# Tuning a nanobody against the RNA-binding protein YhbY

The target was the ribosome assembly RNA-binding protein YhbY from an Acidobacteriota bacterium.

Target sequence: MAVLTTKQRQFLKGLAHPLAPIVRVGKGGATASVIAETKKSLAAHELIKVRIDADDSSVRREIAEKLASEADAHLAATIGKIAILYREREEKPAIKLPSS

Starting nanobody, numbered sequentially along the chain: QVQLVESGGGLVQAGGSLRLSCAASGRLFSIIFMGWFRQAPGKEREFVAVVKFRDGSTDYAHSVKGRFTISRDNAKNTVYLQMNSLKPEDTAVYYCAVLQLDEDGRDQYYWGQGTQVTVSS

Nothing here was measured: all structures and outcomes are computed predictions.

## Round 1

The binder substitutions were D59→Y in CDR2 and L101→D in CDR3. D59 had hydrogen-bonded to target H17, while L101 had only grazed target H45. Introduced into the starting design, the pair produced a large loss in predicted binding, so the start remained the running best.

Y59 merely brushed target P18, and D101 found no steady partner. Losing the bond to H17 was a plausible cost, although the new charge in CDR3 may also have mattered.

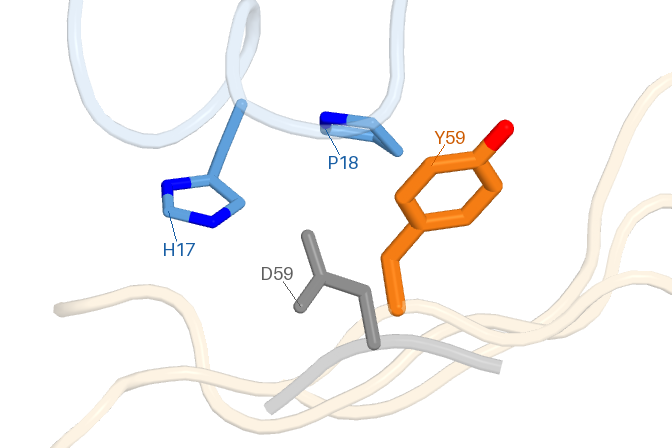
Binder D59→Y beside target H17 and P18, with the old side chain gray, the new one orange and target residues blue. Only one of the repeated predictions is pictured each time, with dashes for its possible hydrogen bonds; only those that persist from model to model count as bonds in the text.

## Round 2

D59→G again replaced the binder's hydrogen-bonding partner for target H17, and L99→I changed a CDR3 residue that had lightly touched target L19. The prediction was that binding would be severely compromised, and neither substitution was kept.

Neither new residue held a steady contact, though binder F33 gained packing against target L19. Glycine has no side chain to offer the histidine and makes the backbone more flexible, either of which could have hurt.

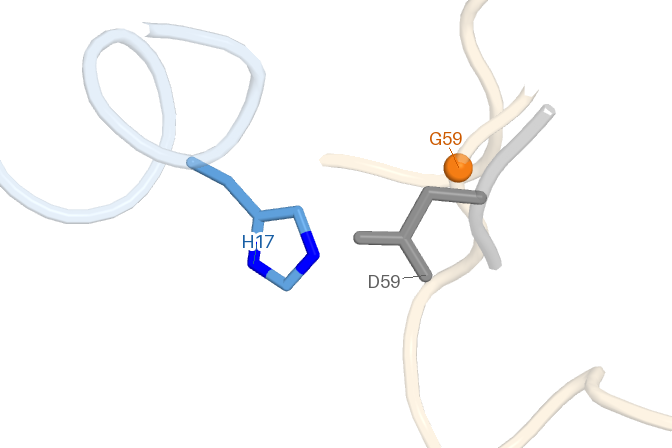
Binder D59→G beside target H17.

## Round 3

The binder received K52→R in CDR2 and D107→T in CDR3. K52 had rested against target P18. D107 had packed against and hydrogen-bonded to target H45, with backbone hydrogen bonds to target A44 and R89. Compared with the running best, the variant gave roughly equivalent predicted binding and was not adopted.

R52 kept the packing and added a hydrogen bond to the P18 backbone, while T107 reproduced the aspartate's contacts. This suggested that position 107 did not need a negative charge.

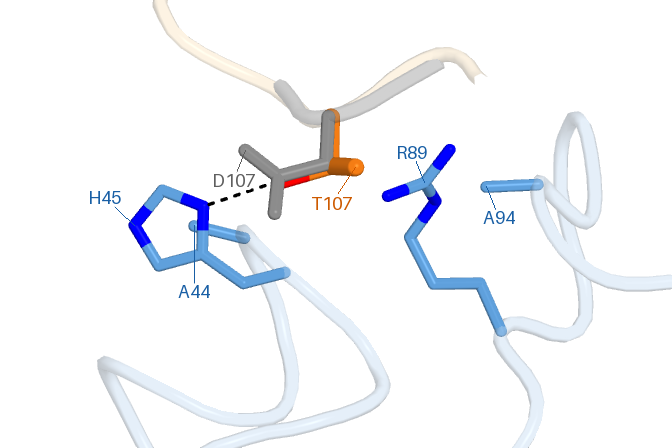
Binder D107→T among target A44, H45, R89 and A94.

## Round 4

D107→T, facing target H45, was next paired with K52→Y, replacing the binder lysine that lay against target P18. The modelled interaction gained strength, and this variant became the running best.

Y52 packed against P18 and hydrogen-bonded to its backbone, and T107 preserved the aspartate's contacts. Binder F37 also reached P18, while binder R106 eased away from the like-charged target R89. Only residue 52 differed from round 3, so tyrosine was the better choice than arginine, probably because an aromatic face fits well against a proline ring.

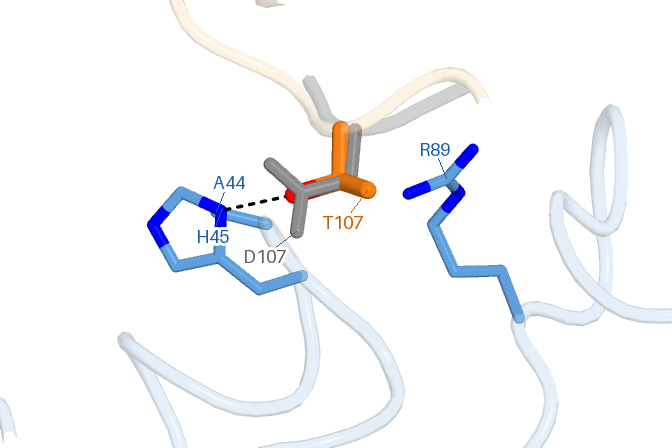
Binder D107→T with target A44, H45 and R89.

## Round 5

F33→L replaced a binder CDR1 ring that had packed against target P18, and R106→I replaced a CDR3 residue that had skimmed target A44 and R89. In silico, this looked like a major downgrade, and it was dropped.

L33 still met P18, but binder F37 no longer did, and I106 only brushed target A43, A44 and R89. Salt bridges gained from binder D102 and D104 to target K92 did not rescue the design. Poorer aromatic packing around the proline was one possible cause.

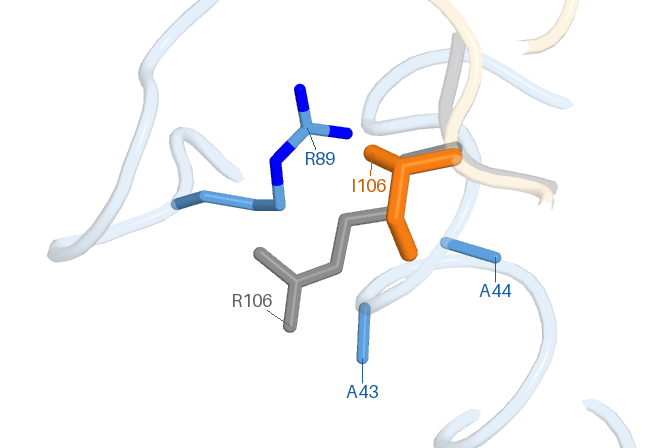
Binder R106→I near target A43, A44 and R89.

## Round 6

Two binder tyrosines changed, through Y52→F and Y109→R. Y52 had held target P18 by packing and a hydrogen bond, while Y109 in CDR3 had lain against target L15, A94 and I95. Together the substitutions produced a steep loss in predicted binding, leaving the running best in place.

The variant could not be placed reliably on the target, so its contacts were unknown. Chemically, it removed a hydrogen-bonding hydroxyl and put a charge where a hydrophobic patch had been covered. Either might have been responsible.

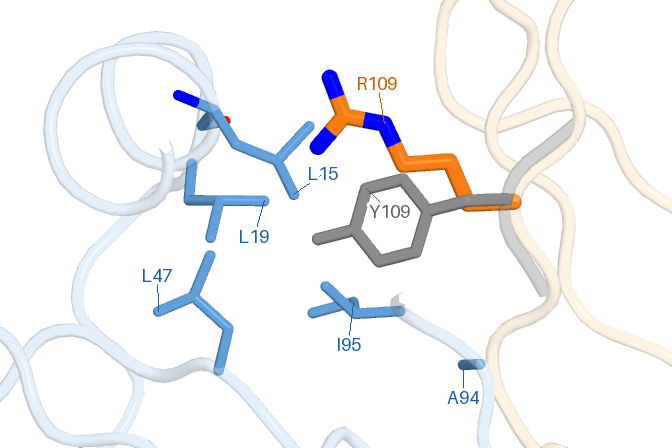
Binder Y109→R, laid onto the earlier design's pose, near target L15, A94 and I95.

## Round 7

V50→Y enlarged a binder CDR2 residue that had touched target P18, and T107→I replaced the threonine hydrogen-bonded to target H45. With both made, binding was expected to be badly compromised, and the pair was discarded.

No trustworthy binding arrangement emerged. Tyrosine may have crowded the space around P18, and isoleucine has no hydroxyl for H45, but these were inferences from chemistry alone.

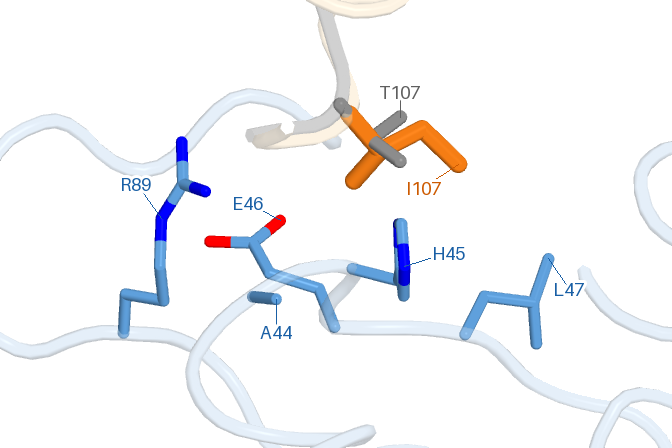
Binder T107→I near target A44, H45 and R89.

## Round 8

The binder took I32→K in CDR1 and Y109→W in CDR3. I32 had no stable target contact, whereas Y109 had covered target L15, A94 and I95. Predicted binding was tighter than for the running best, and both substitutions were carried forward.

W109 packed against L15 and I95, though no longer against A94, and K32 found no steady partner. The broader indole ring plausibly suited this hydrophobic patch, but the lysine's share could not be separated from it.

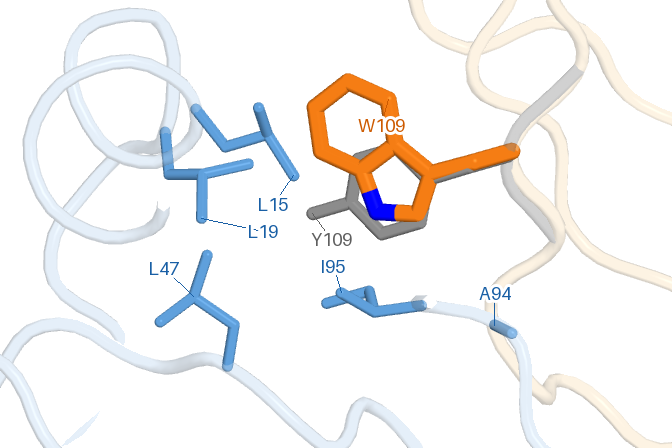
Binder Y109→W among target L15, L19, L47, A94 and I95.

## Round 9

G105→W and T107→V both lay in the binder's CDR3. G105 had grazed target A44 and H45, and T107 had hydrogen-bonded to H45. The computed interaction lost strength against the running best, which was retained.

W105 made only glancing contact with A44. V107 kept the packing and the backbone bonds to target A44 and R89, but lost the hydrogen bond to H45. Because valine is nearly threonine's shape, this hinted that the hydroxyl mattered, although replacing a flexible glycine could also have strained the loop.

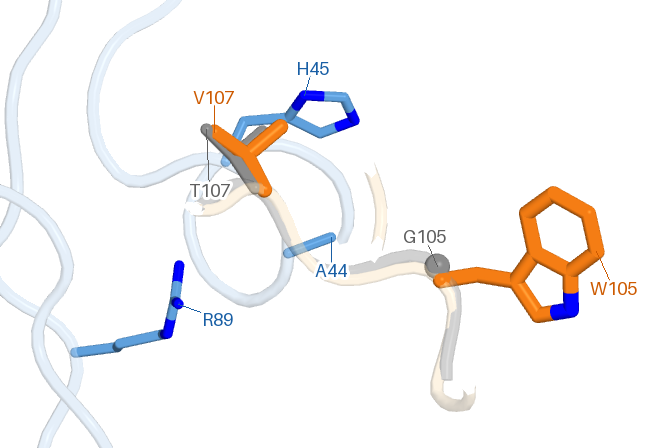
Binder T107→V and G105→W beside target A44, H45 and R89.

## Round 10

D102→L and W109→L put two leucines into the binder's CDR3. D102 had no steady partner in the running best, while W109 had spanned target L15 and I95. Computationally, the pair looked like a substantial downgrade and was set aside.

L102 likewise held no contact. L109 reached L15 but not I95, although binder Q108 gained packing against target A94. Leucine was probably too small to cover the patch as an aromatic ring had.

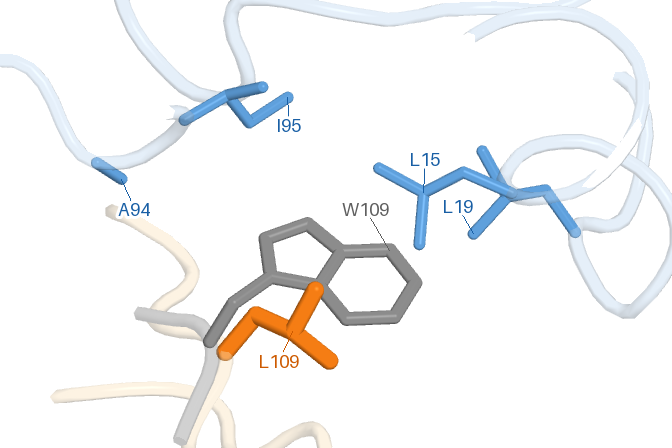
Binder W109→L near target L15, L19, A94 and I95.

## Round 11

D102→E and R106→K each preserved a charge in the binder's CDR3. D102 had lacked a lasting contact, while R106 by this stage packed against target A44 and formed a salt bridge with target E91. The substitutions produced a gain in predicted binding, and both joined the running best.

E102 still had no steady partner. K106 gave up the salt bridge and packed against target A44 and R89, and binder Q108 settled against target A94. The loop may have fitted more closely, but the contacts did not clearly explain the gain.

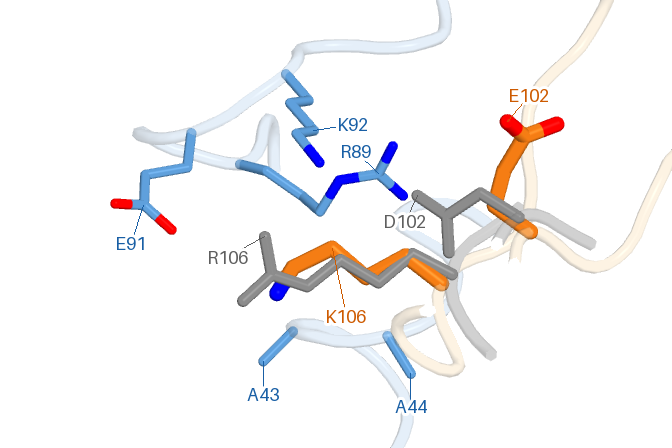
Binder R106→K and D102→E near target A44, R89, E91 and K92.

## Round 12

F33→Y added a hydroxyl to the binder ring resting on target P18 and L19, while T107→L removed the one facing target H45. The model indicated that binding would be greatly compromised, so the running best stood.

The complex was too uncertain for contacts to be read. Leucine, like isoleucine and valine before it, could not supply a side-chain hydrogen bond at 107, though a cost from Y33 could not be excluded.

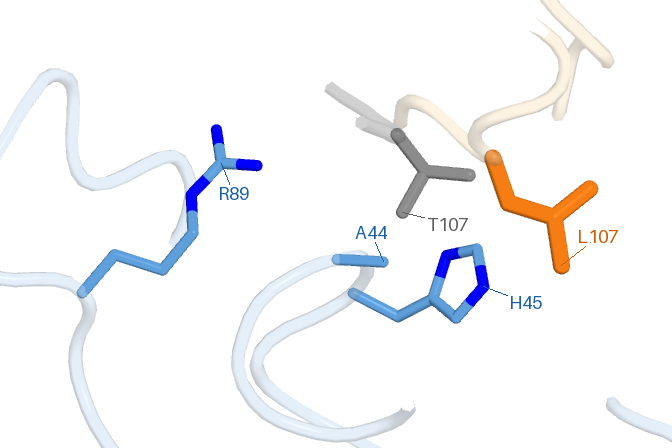
Binder T107→L beside target A44, H45 and R89.

## Round 13

The binder substitutions were F33→L and V50→I. Both old residues had packed against target P18, and F33 had also reached target L19. Compared with the running best, predicted binding was much looser, and neither was kept.

L33 and I50 both touched P18, but L33 missed L19. Binder Y52 also lost its packing against P18, and binder D59 its hydrogen bond to target H17. Even conservative changes of shape apparently disturbed the neighbors in this closely fitted cluster.

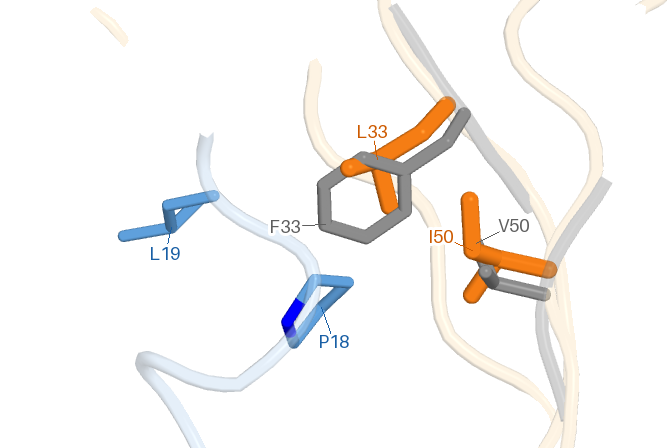
Binder F33→L and V50→I with target P18 and L19.

## Round 14

V50→M and T107→W enlarged two binder residues, the first previously against target P18 and the second bonded to target A44, H45 and R89. The modelled interaction lost a great deal of strength, and the running best was unchanged.

M50 still met P18. W107 packed against target L19, I22 and H45 and made backbone hydrogen bonds with A44, H45 and R89, but lacked threonine's side-chain bond to H45. More contacts did not mean a better design, perhaps because the added bulk at either site distorted the fit.

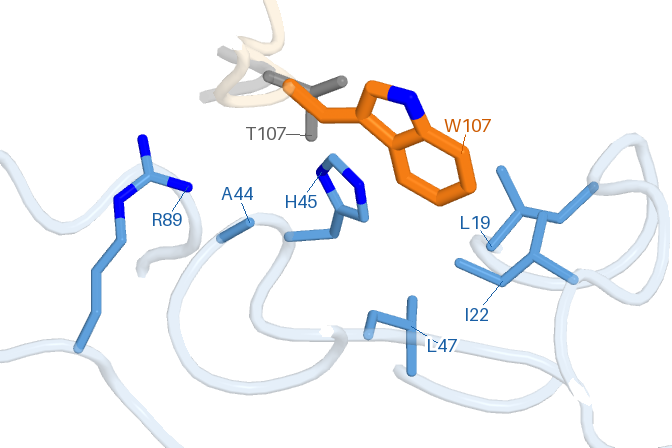
Binder T107→W among target L19, I22, A44, H45 and R89.

## Round 15

F33→Y was combined with Y52→I. Binder F33 had lain against target P18 and L19, and binder Y52 had both packed against P18 and bonded to its backbone. In silico, the combination looked like a severe downgrade and was rejected.

Y33 kept its packing and took over the hydrogen bond to the P18 backbone. However, I52 scarcely reached the proline, and binder F37 lost its packing there. Moving the bond to another residue seemingly could not make up for the missing ring at 52.

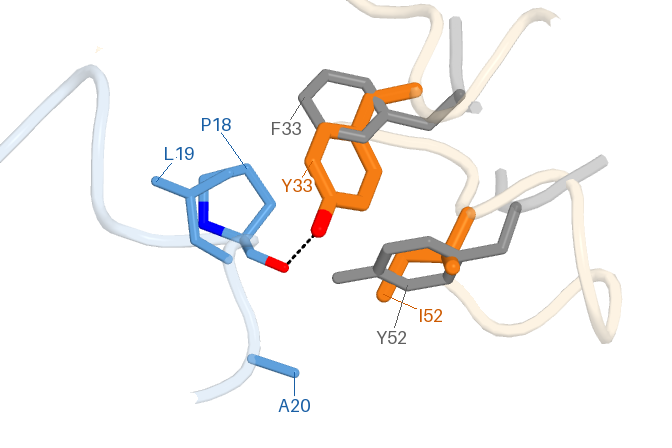
Binder F33→Y and Y52→I near target P18, L19 and A20.

## Round 16

V50→L lengthened the binder side chain touching target P18, and T107→A trimmed the one bonded to target H45. Introduced into the running best, they produced a large loss in computed binding and went no further.

L50 still contacted P18, and A107 kept its packing and backbone bonds but not the hydrogen bond to H45. Binder F33 lost target L19, binder Y52 its packing against P18, and binder D59 its bond to target H17. The resemblance to round 13 suggested that a larger residue at 50 could displace its neighbors.

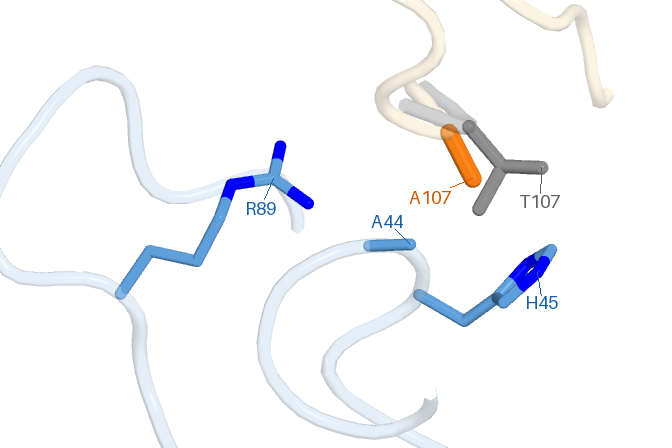
Binder T107→A beside target A44, H45 and R89.

## Round 17

The binder received F33→R, at the ring covering target P18 and L19, and T107→S, at the threonine facing target H45. Binding was predicted to be heavily compromised, and the running best was kept.

No dependable pose was found. Arginine would be a poor match for two nonpolar side chains, while serine retains threonine's hydroxyl but lacks its methyl group. Which change mattered more remained unresolved.

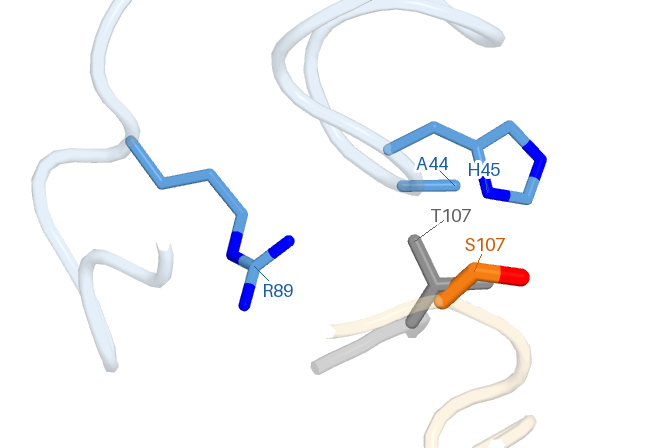
Binder T107→S, laid onto the earlier design's pose, near target A44, H45 and R89.

## Round 18

D59→E and T107→N changed the binder's hydrogen-bonding partners for target H17 and H45, respectively. The pair gave looser predicted binding than the running best and was not adopted.

Both histidines kept their hydrogen bonds. Elsewhere, binder F33 lost target L19, and binder K106 came close to the like charge of target R89. The longer side chains may have preserved their bonds at the expense of the surrounding fit.

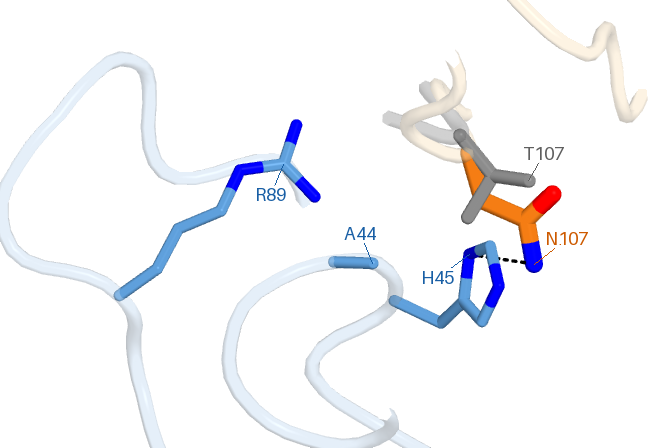
Binder T107→N with target A44, H45 and R89.

## Round 19

D59→S shortened the binder residue bonded to target H17, and Q108→K put a positive charge on the CDR3 residue lying against target A94. The predicted interaction lost strength against the running best, so neither substitution was retained.

S59 made no steady contact, and K108 still packed against A94. Binder K106 again approached the positive target R89. The missing H17 bond and added charge repulsion were both plausible causes.

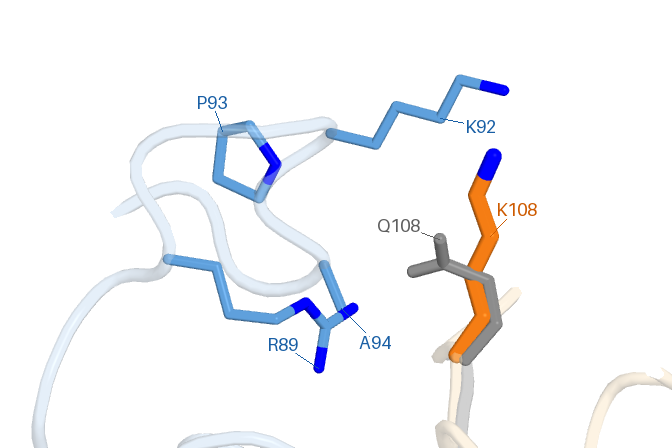
Binder Q108→K near target R89, K92, P93 and A94.

## What this target wants from a binder

The best design overall came from round 11 and carried I32→K, K52→Y, D102→E, R106→K, D107→T and Y109→W. Its interface was modelled with confidence, and its predicted binding was far better than that of the start.

Final sequence: QVQLVESGGGLVQAGGSLRLSCAASGRLFSIKFMGWFRQAPGKEREFVAVVYFRDGSTDYAHSVKGRFTISRDNAKNTVYLQMNSLKPEDTAVYYCAVLQLEEDGKTQWYWGQGTQVTVSS

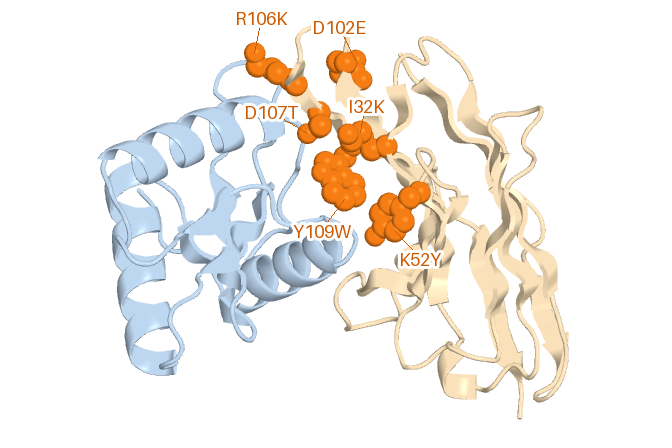
The whole final complex, with the target pale blue, the binder pale orange and the side chains that differ from the start as orange spheres.

The predictions favored a largely aromatic enclosure for target P18, built from binder F33, F37, F47, V50 and Y52. Tyrosine at 52, offering both a ring and a hydrogen bond to the target backbone, had the most direct support. Other preferences rested on paired substitutions and were less certain. Every variant that replaced F33 or enlarged V50 fared far worse.

At the two target histidines, the predictions favored short polar partners: binder D59 for H17 and binder T107 for H45, with 107 also making backbone bonds to target A44 and R89. The hydrophobic patch at target L15 and I95 was best served by a large aromatic at binder 109, supported at L15 by framework F37 and W111. At the edges, binder E44 and R45 met target K7 and F11, while binder D104 paired with target K92, K106 lay against target A44 and R89, and Q108 against target A94.

On these predictions, the changes to avoid were reshaping the cluster around target P18, giving up either histidine hydrogen bond, placing nonpolar or bulky residues at binder 107, putting a smaller or charged residue at binder 109, and possibly adding positive charge near target R89.